# Editing a nanobody against the terminal strand of an AAA+ ATPase domain

An exposed β-strand poses two chemical problems at once. Its backbone offers hydrogen bonds only to a well-aligned partner, while its side chains can put greasy and charged groups close together. The site here is such a strand and its neighbouring helices, in an AAA+ ATPase domain-containing protein from Candidatus Verstraetearchaeota. The binder is a 124-residue nanobody. Nothing is measured at the bench: every structure and outcome is a computed prediction.

Target sequence: MKMPIDCIKNFIGKKVLIKGEVKSGKTKLCEEILNEMIKYFPPSKITVIDLAPSKKYFKDIILGGTMSVPNGVIYLRPSIVYAPRLEGKNKEEVLELARRNAMNIENIFKIYENNPSEILFINDITLYFHAGSFERIIELIKYPKTLICNAYEGEKLHDDKESGITIREREMLKKFEEYMDIIIKL

Starting nanobody: QVQLVESGGGLVQAGDSLTLSCAASGRTFSIKAMGWFRQHPGKEREFVASILLSGGSTYYADSVKGRFTISRDDVKNMVYLQMNSLKPEDTAVYYCAATRKRILSLVGDEYDYWGQGTQVTVSS

Numbering runs sequentially along each chain, with no antibody scheme. At the start, the binder's CDR3 loop pairs its backbone with target I183 and K185, and binder Y59 in CDR2 rests against target M1 and L29. Each trial applies script-chosen edits to the template, meaning the best binder so far.

## Trial 1: Y59L+I103L+L104I

Binder Y59 touches target M1 and L29, and binder I103 touches target I183 and K185. Binder L104 pairs with the strand's backbone and contacts target I184. The Y59L+I103L+L104I change is predicted to hurt binding, so the template stays. The variant has no reliable placement on the target, and the three edits cannot be judged separately.

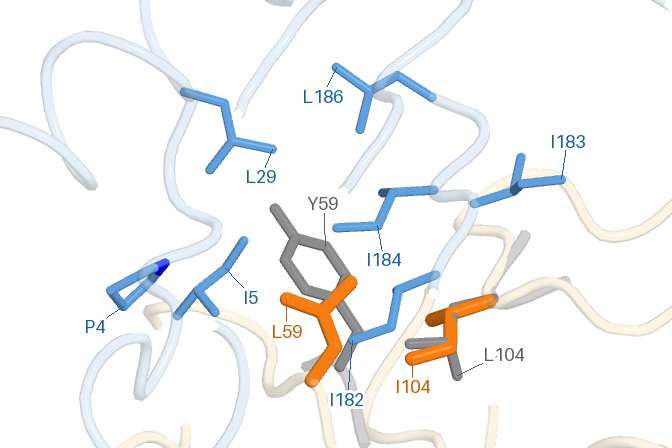
L104I and Y59L near target L29, I183 and I184, with old side chains gray, new ones orange and target residues blue. Throughout, dashed lines are the polar contacts of just the one model drawn; only those that persist from model to model count as bonds in the text.

## Trial 2: E110F

Binder E110, in CDR3, forms a salt bridge with target K185 but also lies near the like-charged target E153. E110F likely makes the nanobody a much looser binder than the template. No convincing pose emerges. Phenylalanine cannot pair with lysine's charge, and that loss may outweigh any relief from repulsion.

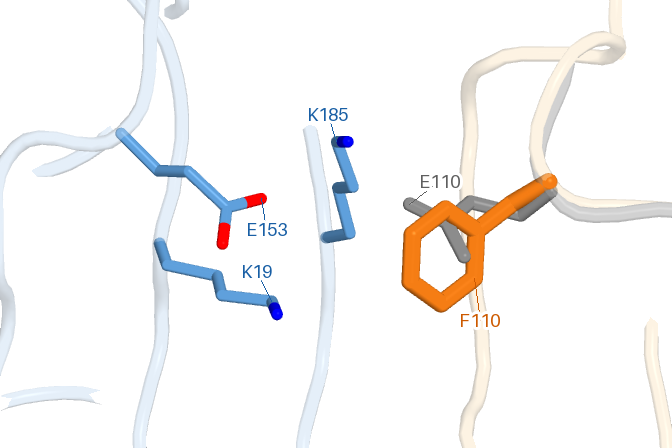
E110F overlaid on the template's pose, beside target K19, E153 and K185.

## Trial 3: L52Y

Binder L52, in CDR2, makes no consistent contact with the target. Introducing L52Y is expected to raise binding, and the variant becomes the template. The tyrosine lies against target I182 and hydrogen-bonds to the backbone of target I183, while binder L104 loses its contact with target I184. A ring tipped with a hydroxyl probably suits this spot because it can meet both a greasy side chain and polar backbone.

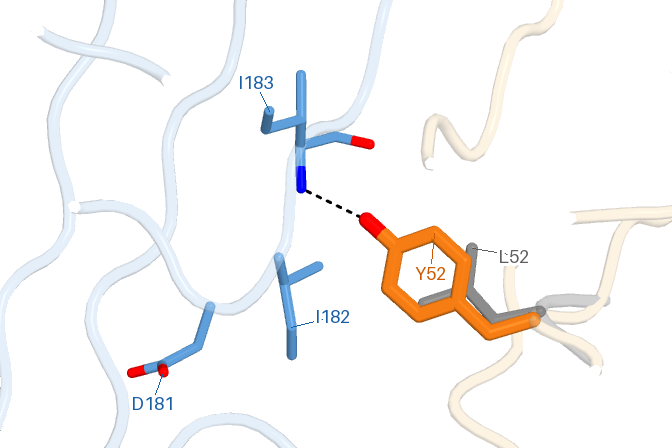
L52Y beside target D181, I182 and I183.

## Trial 4: L106Y

Binder L106, in CDR3, shares a backbone hydrogen bond with target K185 and leans on target L186. The predicted effect of L106Y on binding is strongly unfavorable. The variant's position is uncertain, though one possibility is that the larger ring cannot fit while the backbones stay paired.

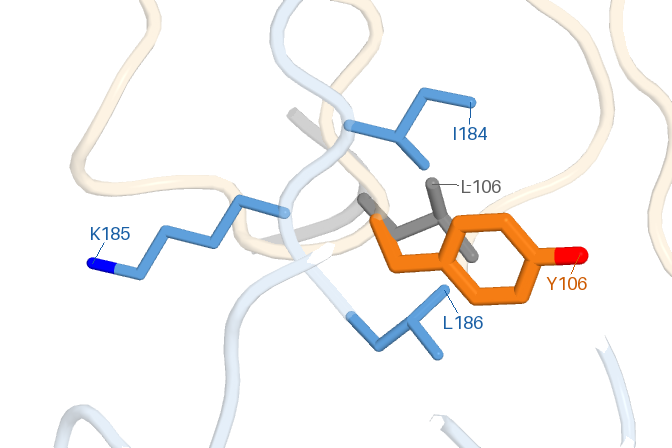
L106Y beside target I184, K185 and L186.

## Trial 5: S57K+V107E+E110I

Binder S57, in CDR2, touches target I182. In CDR3, V107 rests on target K185 and E110 pairs with its charge. Binding-wise, the S57K+V107E+E110I variant is modelled as severely impaired. It yields no dependable contacts. Removing the salt bridge may contribute, but all three edits alter charge and none is isolated.

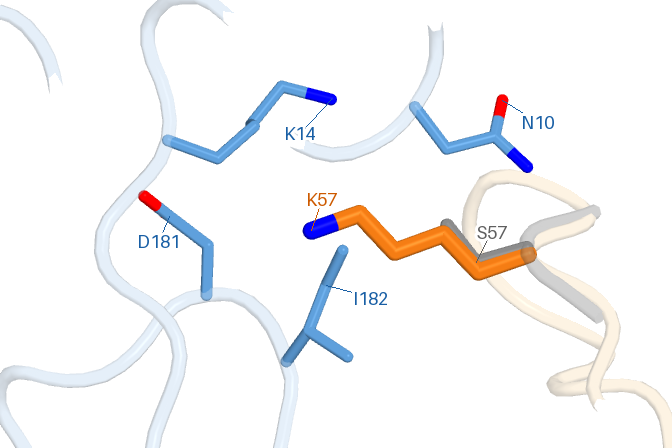
S57K overlaid on the template's pose, near target N10, K14, D181 and I182.

## Trial 6: V107N

The binder is changed by V107N, replacing the valine that rests on target K185. What follows for predicted binding is impairment. The asparagine only grazes that lysine. Lysine has a hydrocarbon stem beneath its charged tip, which plausibly makes a better partner for valine than for a polar amide.

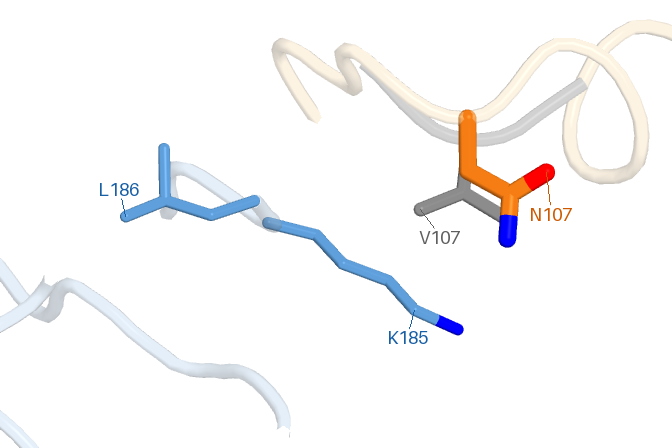
V107N beside target K185 and L186.

## Trial 7: Y52I+S57I+L106K

Binder Y52 and S57 both touch target I182, with Y52 also bonding to the strand, and binder L106 meets target K185 and L186. The Y52I+S57I+L106K change hurts computed binding.

Binder I52 lacks the hydrogen bond and scarcely reaches target I182, binder I57 touches target N10 and I182, and binder K106 keeps leucine's contacts. Elsewhere, binder Y59 gains target L186, binder L104 regains target I184, and binder K65 loses target P4. Losing the tyrosine may outweigh the added packing, although the other edits could share the cost.

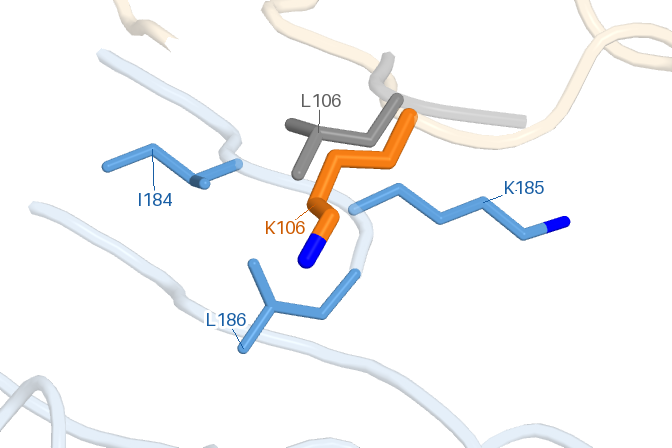
L106K beside target I184, K185 and L186.

## Trial 8: R102W

Binder R102, in CDR3, hydrogen-bonds to the backbone of target D181. R102W likely leaves the nanobody far looser than the template, which is still the L52Y design. The variant cannot be placed with confidence. Arginine's flexible reach and multiple hydrogen-bond donors may be hard for a rigid indole to replace.

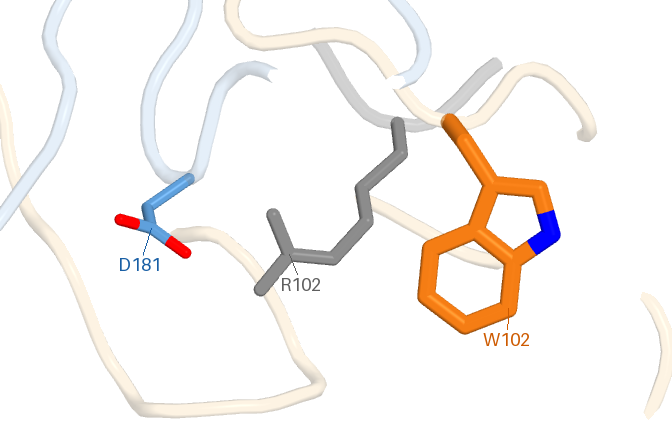
R102W overlaid on the template's pose, beside target D181.

## Trial 9: I103Y+S105Y+E110W

These CDR3 positions surround target K185: binder I103 lies against it and target I183, binder S105 brushes it, and binder E110 supplies the salt bridge. Introducing I103Y+S105Y+E110W is predicted to lower binding sharply. No clear binding mode remains. Crowding by three aromatic side chains and loss of the charge pair are both possible causes.

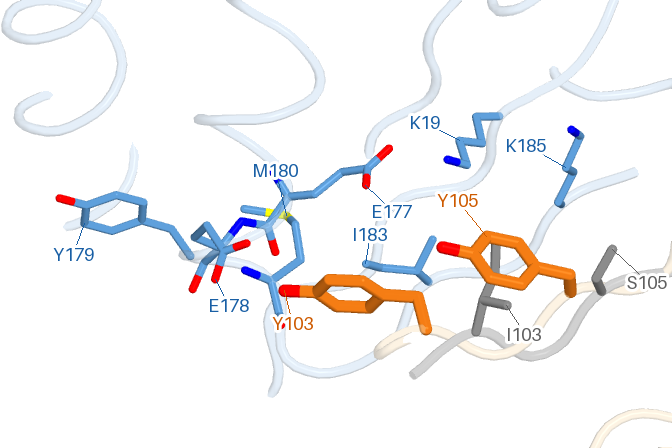
I103Y and S105Y overlaid on the template's pose, near target K19, I183 and K185.

## Trial 10: S105W

Binder S105 makes only glancing contact with target K185. The computed effect of S105W on binding is highly unfavorable. The pose is unresolved, but the result suggests that a lightly contacting serine need not have room for a large replacement.

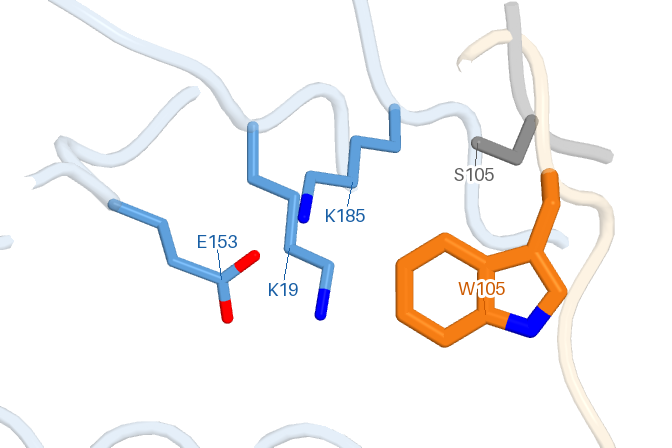
S105W overlaid on the template's pose, near target K19, E153 and K185.

## Trial 11: S54R+T58N+I103Q

In CDR2, S54 has no lasting target contact and T58 just reaches target N10. Binder I103 lies against target I183 and K185. Binding-wise, the S54R+T58N+I103Q variant is predicted to be improved, and all three edits join L52Y in the template.

Binder N58 hydrogen-bonds to target N10, and binder Q103 bonds to target K19 while still touching target I183. Binder R54 finds no regular partner. Binder R102 loses its bond to target D181, and binder V107 comes off target K185. The new amides plausibly help by pairing with polar groups flanking the strand, but no single edit can be credited.

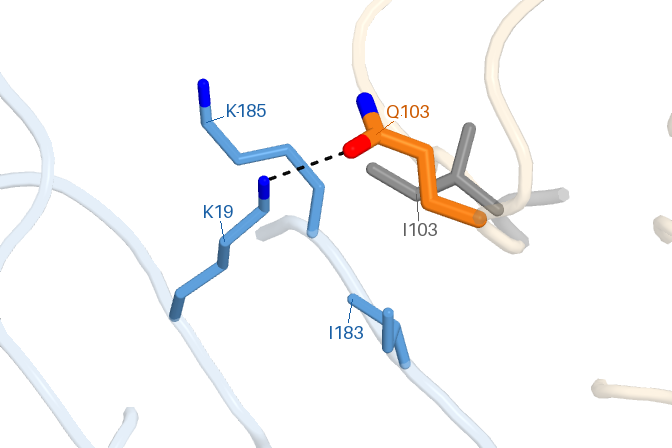
I103Q beside target K19, I183 and K185.

## Trial 12: L106E

The binder is changed by L106E, at the leucine that bonds to the backbone of target K185 and touches target L186. What follows in the prediction is a large impairment of binding. Glutamate keeps both contacts, so they do not explain the drop. A charged group may be costly to shield from water beside the target's leucine.

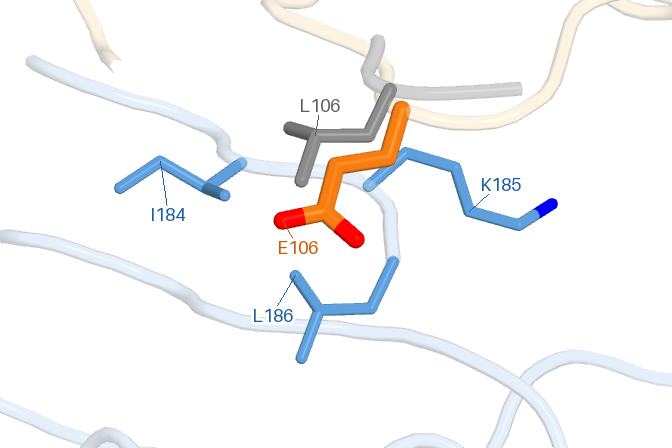
L106E beside target I184, K185 and L186.

## Trial 13: Y59N

In the present template, binder Y59 sits against target L29 and I184. The Y59N change is expected to hurt binding badly. No trustworthy pose results. A short polar amide probably cannot cover this hydrophobic patch as the ring does.

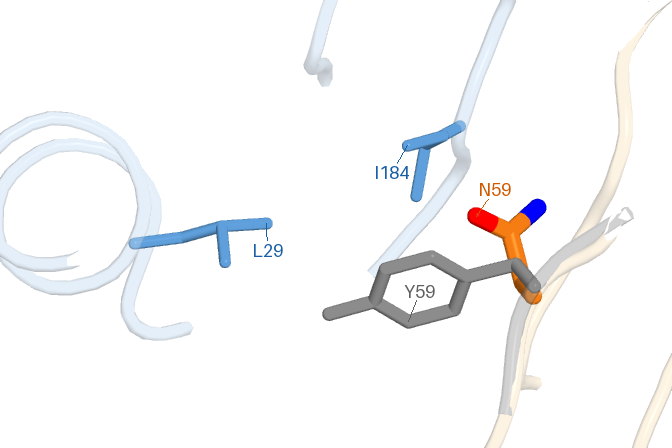
Y59N overlaid on the template's pose, beside target L29 and I184.

## Trial 14: Y59N+R102K+S105H

Binder Y59 covers target L29 and I184, binder R102 now bonds to the backbone of target E177 and M180, and binder S105 rests on target K185. Y59N+R102K+S105H likely produces a much looser binder than the template. Its contacts cannot be read reliably. Y59N alone is very damaging, so the trial says little about the other edits.

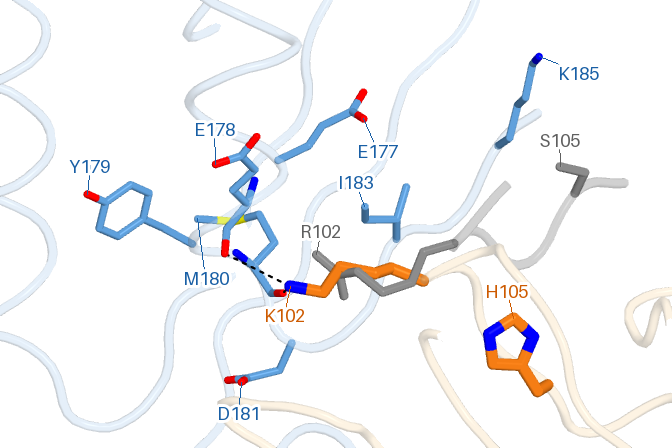
R102K and S105H near target E177, M180, D181 and K185.

## Trial 15: L104F

Binder L104 makes backbone hydrogen bonds with target I183 and K185. Introducing L104F is predicted to lower binding greatly. The complex is left poorly defined. Although those bonds do not use the side chain, a bulky ring may disturb the loop shape that aligns them.

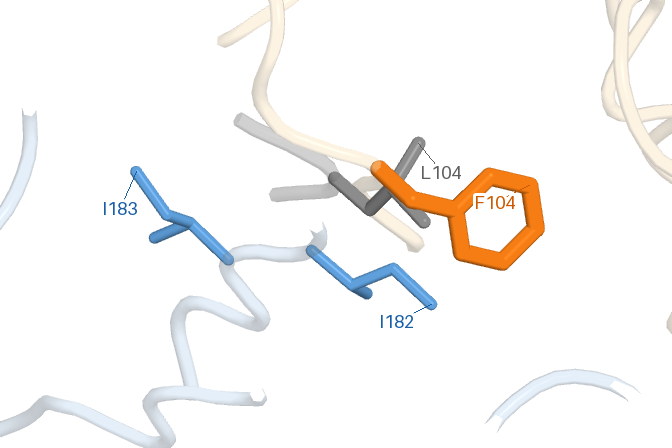
L104F beside target I182 and I183.

## Trial 16: L104G

This edit removes the side chain of binder L104, whose backbone pairs with target I183 and K185. The modelled effect of L104G on binding is strongly unfavorable. Again there is no credible pose. Glycine may make the loop too flexible, which would fit with leucine helping to hold a shape that phenylalanine also fails to support.

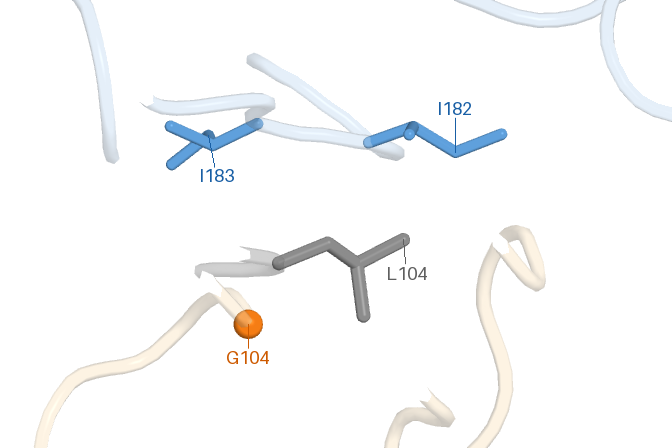
L104G overlaid on the template's pose, beside target I182 and I183.

## Trial 17: N58F

Binder N58 hydrogen-bonds to target N10, on a helix near the start of that chain. Binding-wise, the N58F variant is computed to be improved, and it becomes the template. Phenylalanine lies against target C7 and N10, and its backbone hydrogen-bonds to the latter. The ring probably adds buried surface while a polar link survives without the side-chain amide.

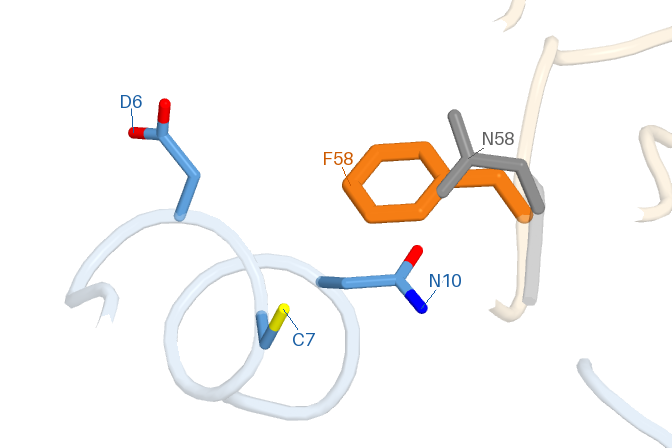
N58F beside target D6, C7 and N10.

## Trial 18: Y52L+Q103I+L106K

The binder is changed by Y52L+Q103I+L106K. In the template, Y52 engages target I182 and I183, Q103 engages target K19 and I183, and L106 engages target K185 and L186. What follows for predicted binding is severe impairment, so the template stays.

Binder L52 merely skims target D181. Binder I103 touches target I183 and K185 without bonding to target K19, and binder K106 keeps leucine's contacts. Binder R102 loses its bonds to the target backbone, and binder S105 leaves target K185. These losses seem to outweigh new contacts from binder Y59 to target L186 and binder L104 to target I184, though each edit's share is unknown.

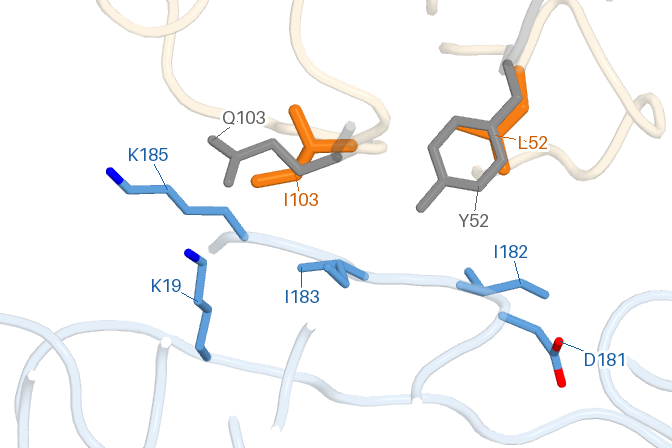
Q103I and Y52L near target K19, D181, I182, I183 and K185.

## The resulting design

The best design overall comes from trial 17 and carries L52Y+S54R+T58F+I103Q relative to the start. It is predicted to bind far better than the starting nanobody, through a confidently modelled interface.

Final sequence: QVQLVESGGGLVQAGDSLTLSCAASGRTFSIKAMGWFRQHPGKEREFVASIYLRGGSFYYADSVKGRFTISRDDVKNMVYLQMNSLKPEDTAVYYCAATRKRQLSLVGDEYDYWGQGTQVTVSS

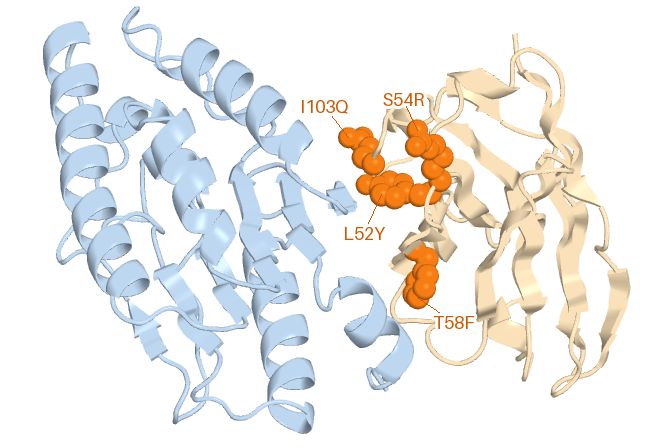
The whole final complex, with the target pale blue, the binder pale orange and the side chains that differ from the start as orange spheres.

## What this target wants from a binder

The predictions favor a CDR3 whose backbone pairs with target I183 and K185, with leucine at binder positions 104 and 106. Around that core they favor polar partners: binder R102 for the backbone of target E177 and M180, and binder E110 for the charge of target K185. Binder Q103 reaches target K19, although its benefit is never isolated. Binder R54 is carried along with no evident role.

In CDR2, the predictions favor aromatic side chains. Tyrosine at 52 meets target I182 and the strand's backbone, phenylalanine at 58 meets target C7 and N10, and tyrosine at 59 covers target F11, L29 and I184.

That preference does not extend to CDR3, where the single aromatic edits at 102, 104, 105, 106 and 110 all sharply weaken predicted binding. The predictions also argue against glycine at binder position 104, glutamate at 106, and asparagine at 59 or 107.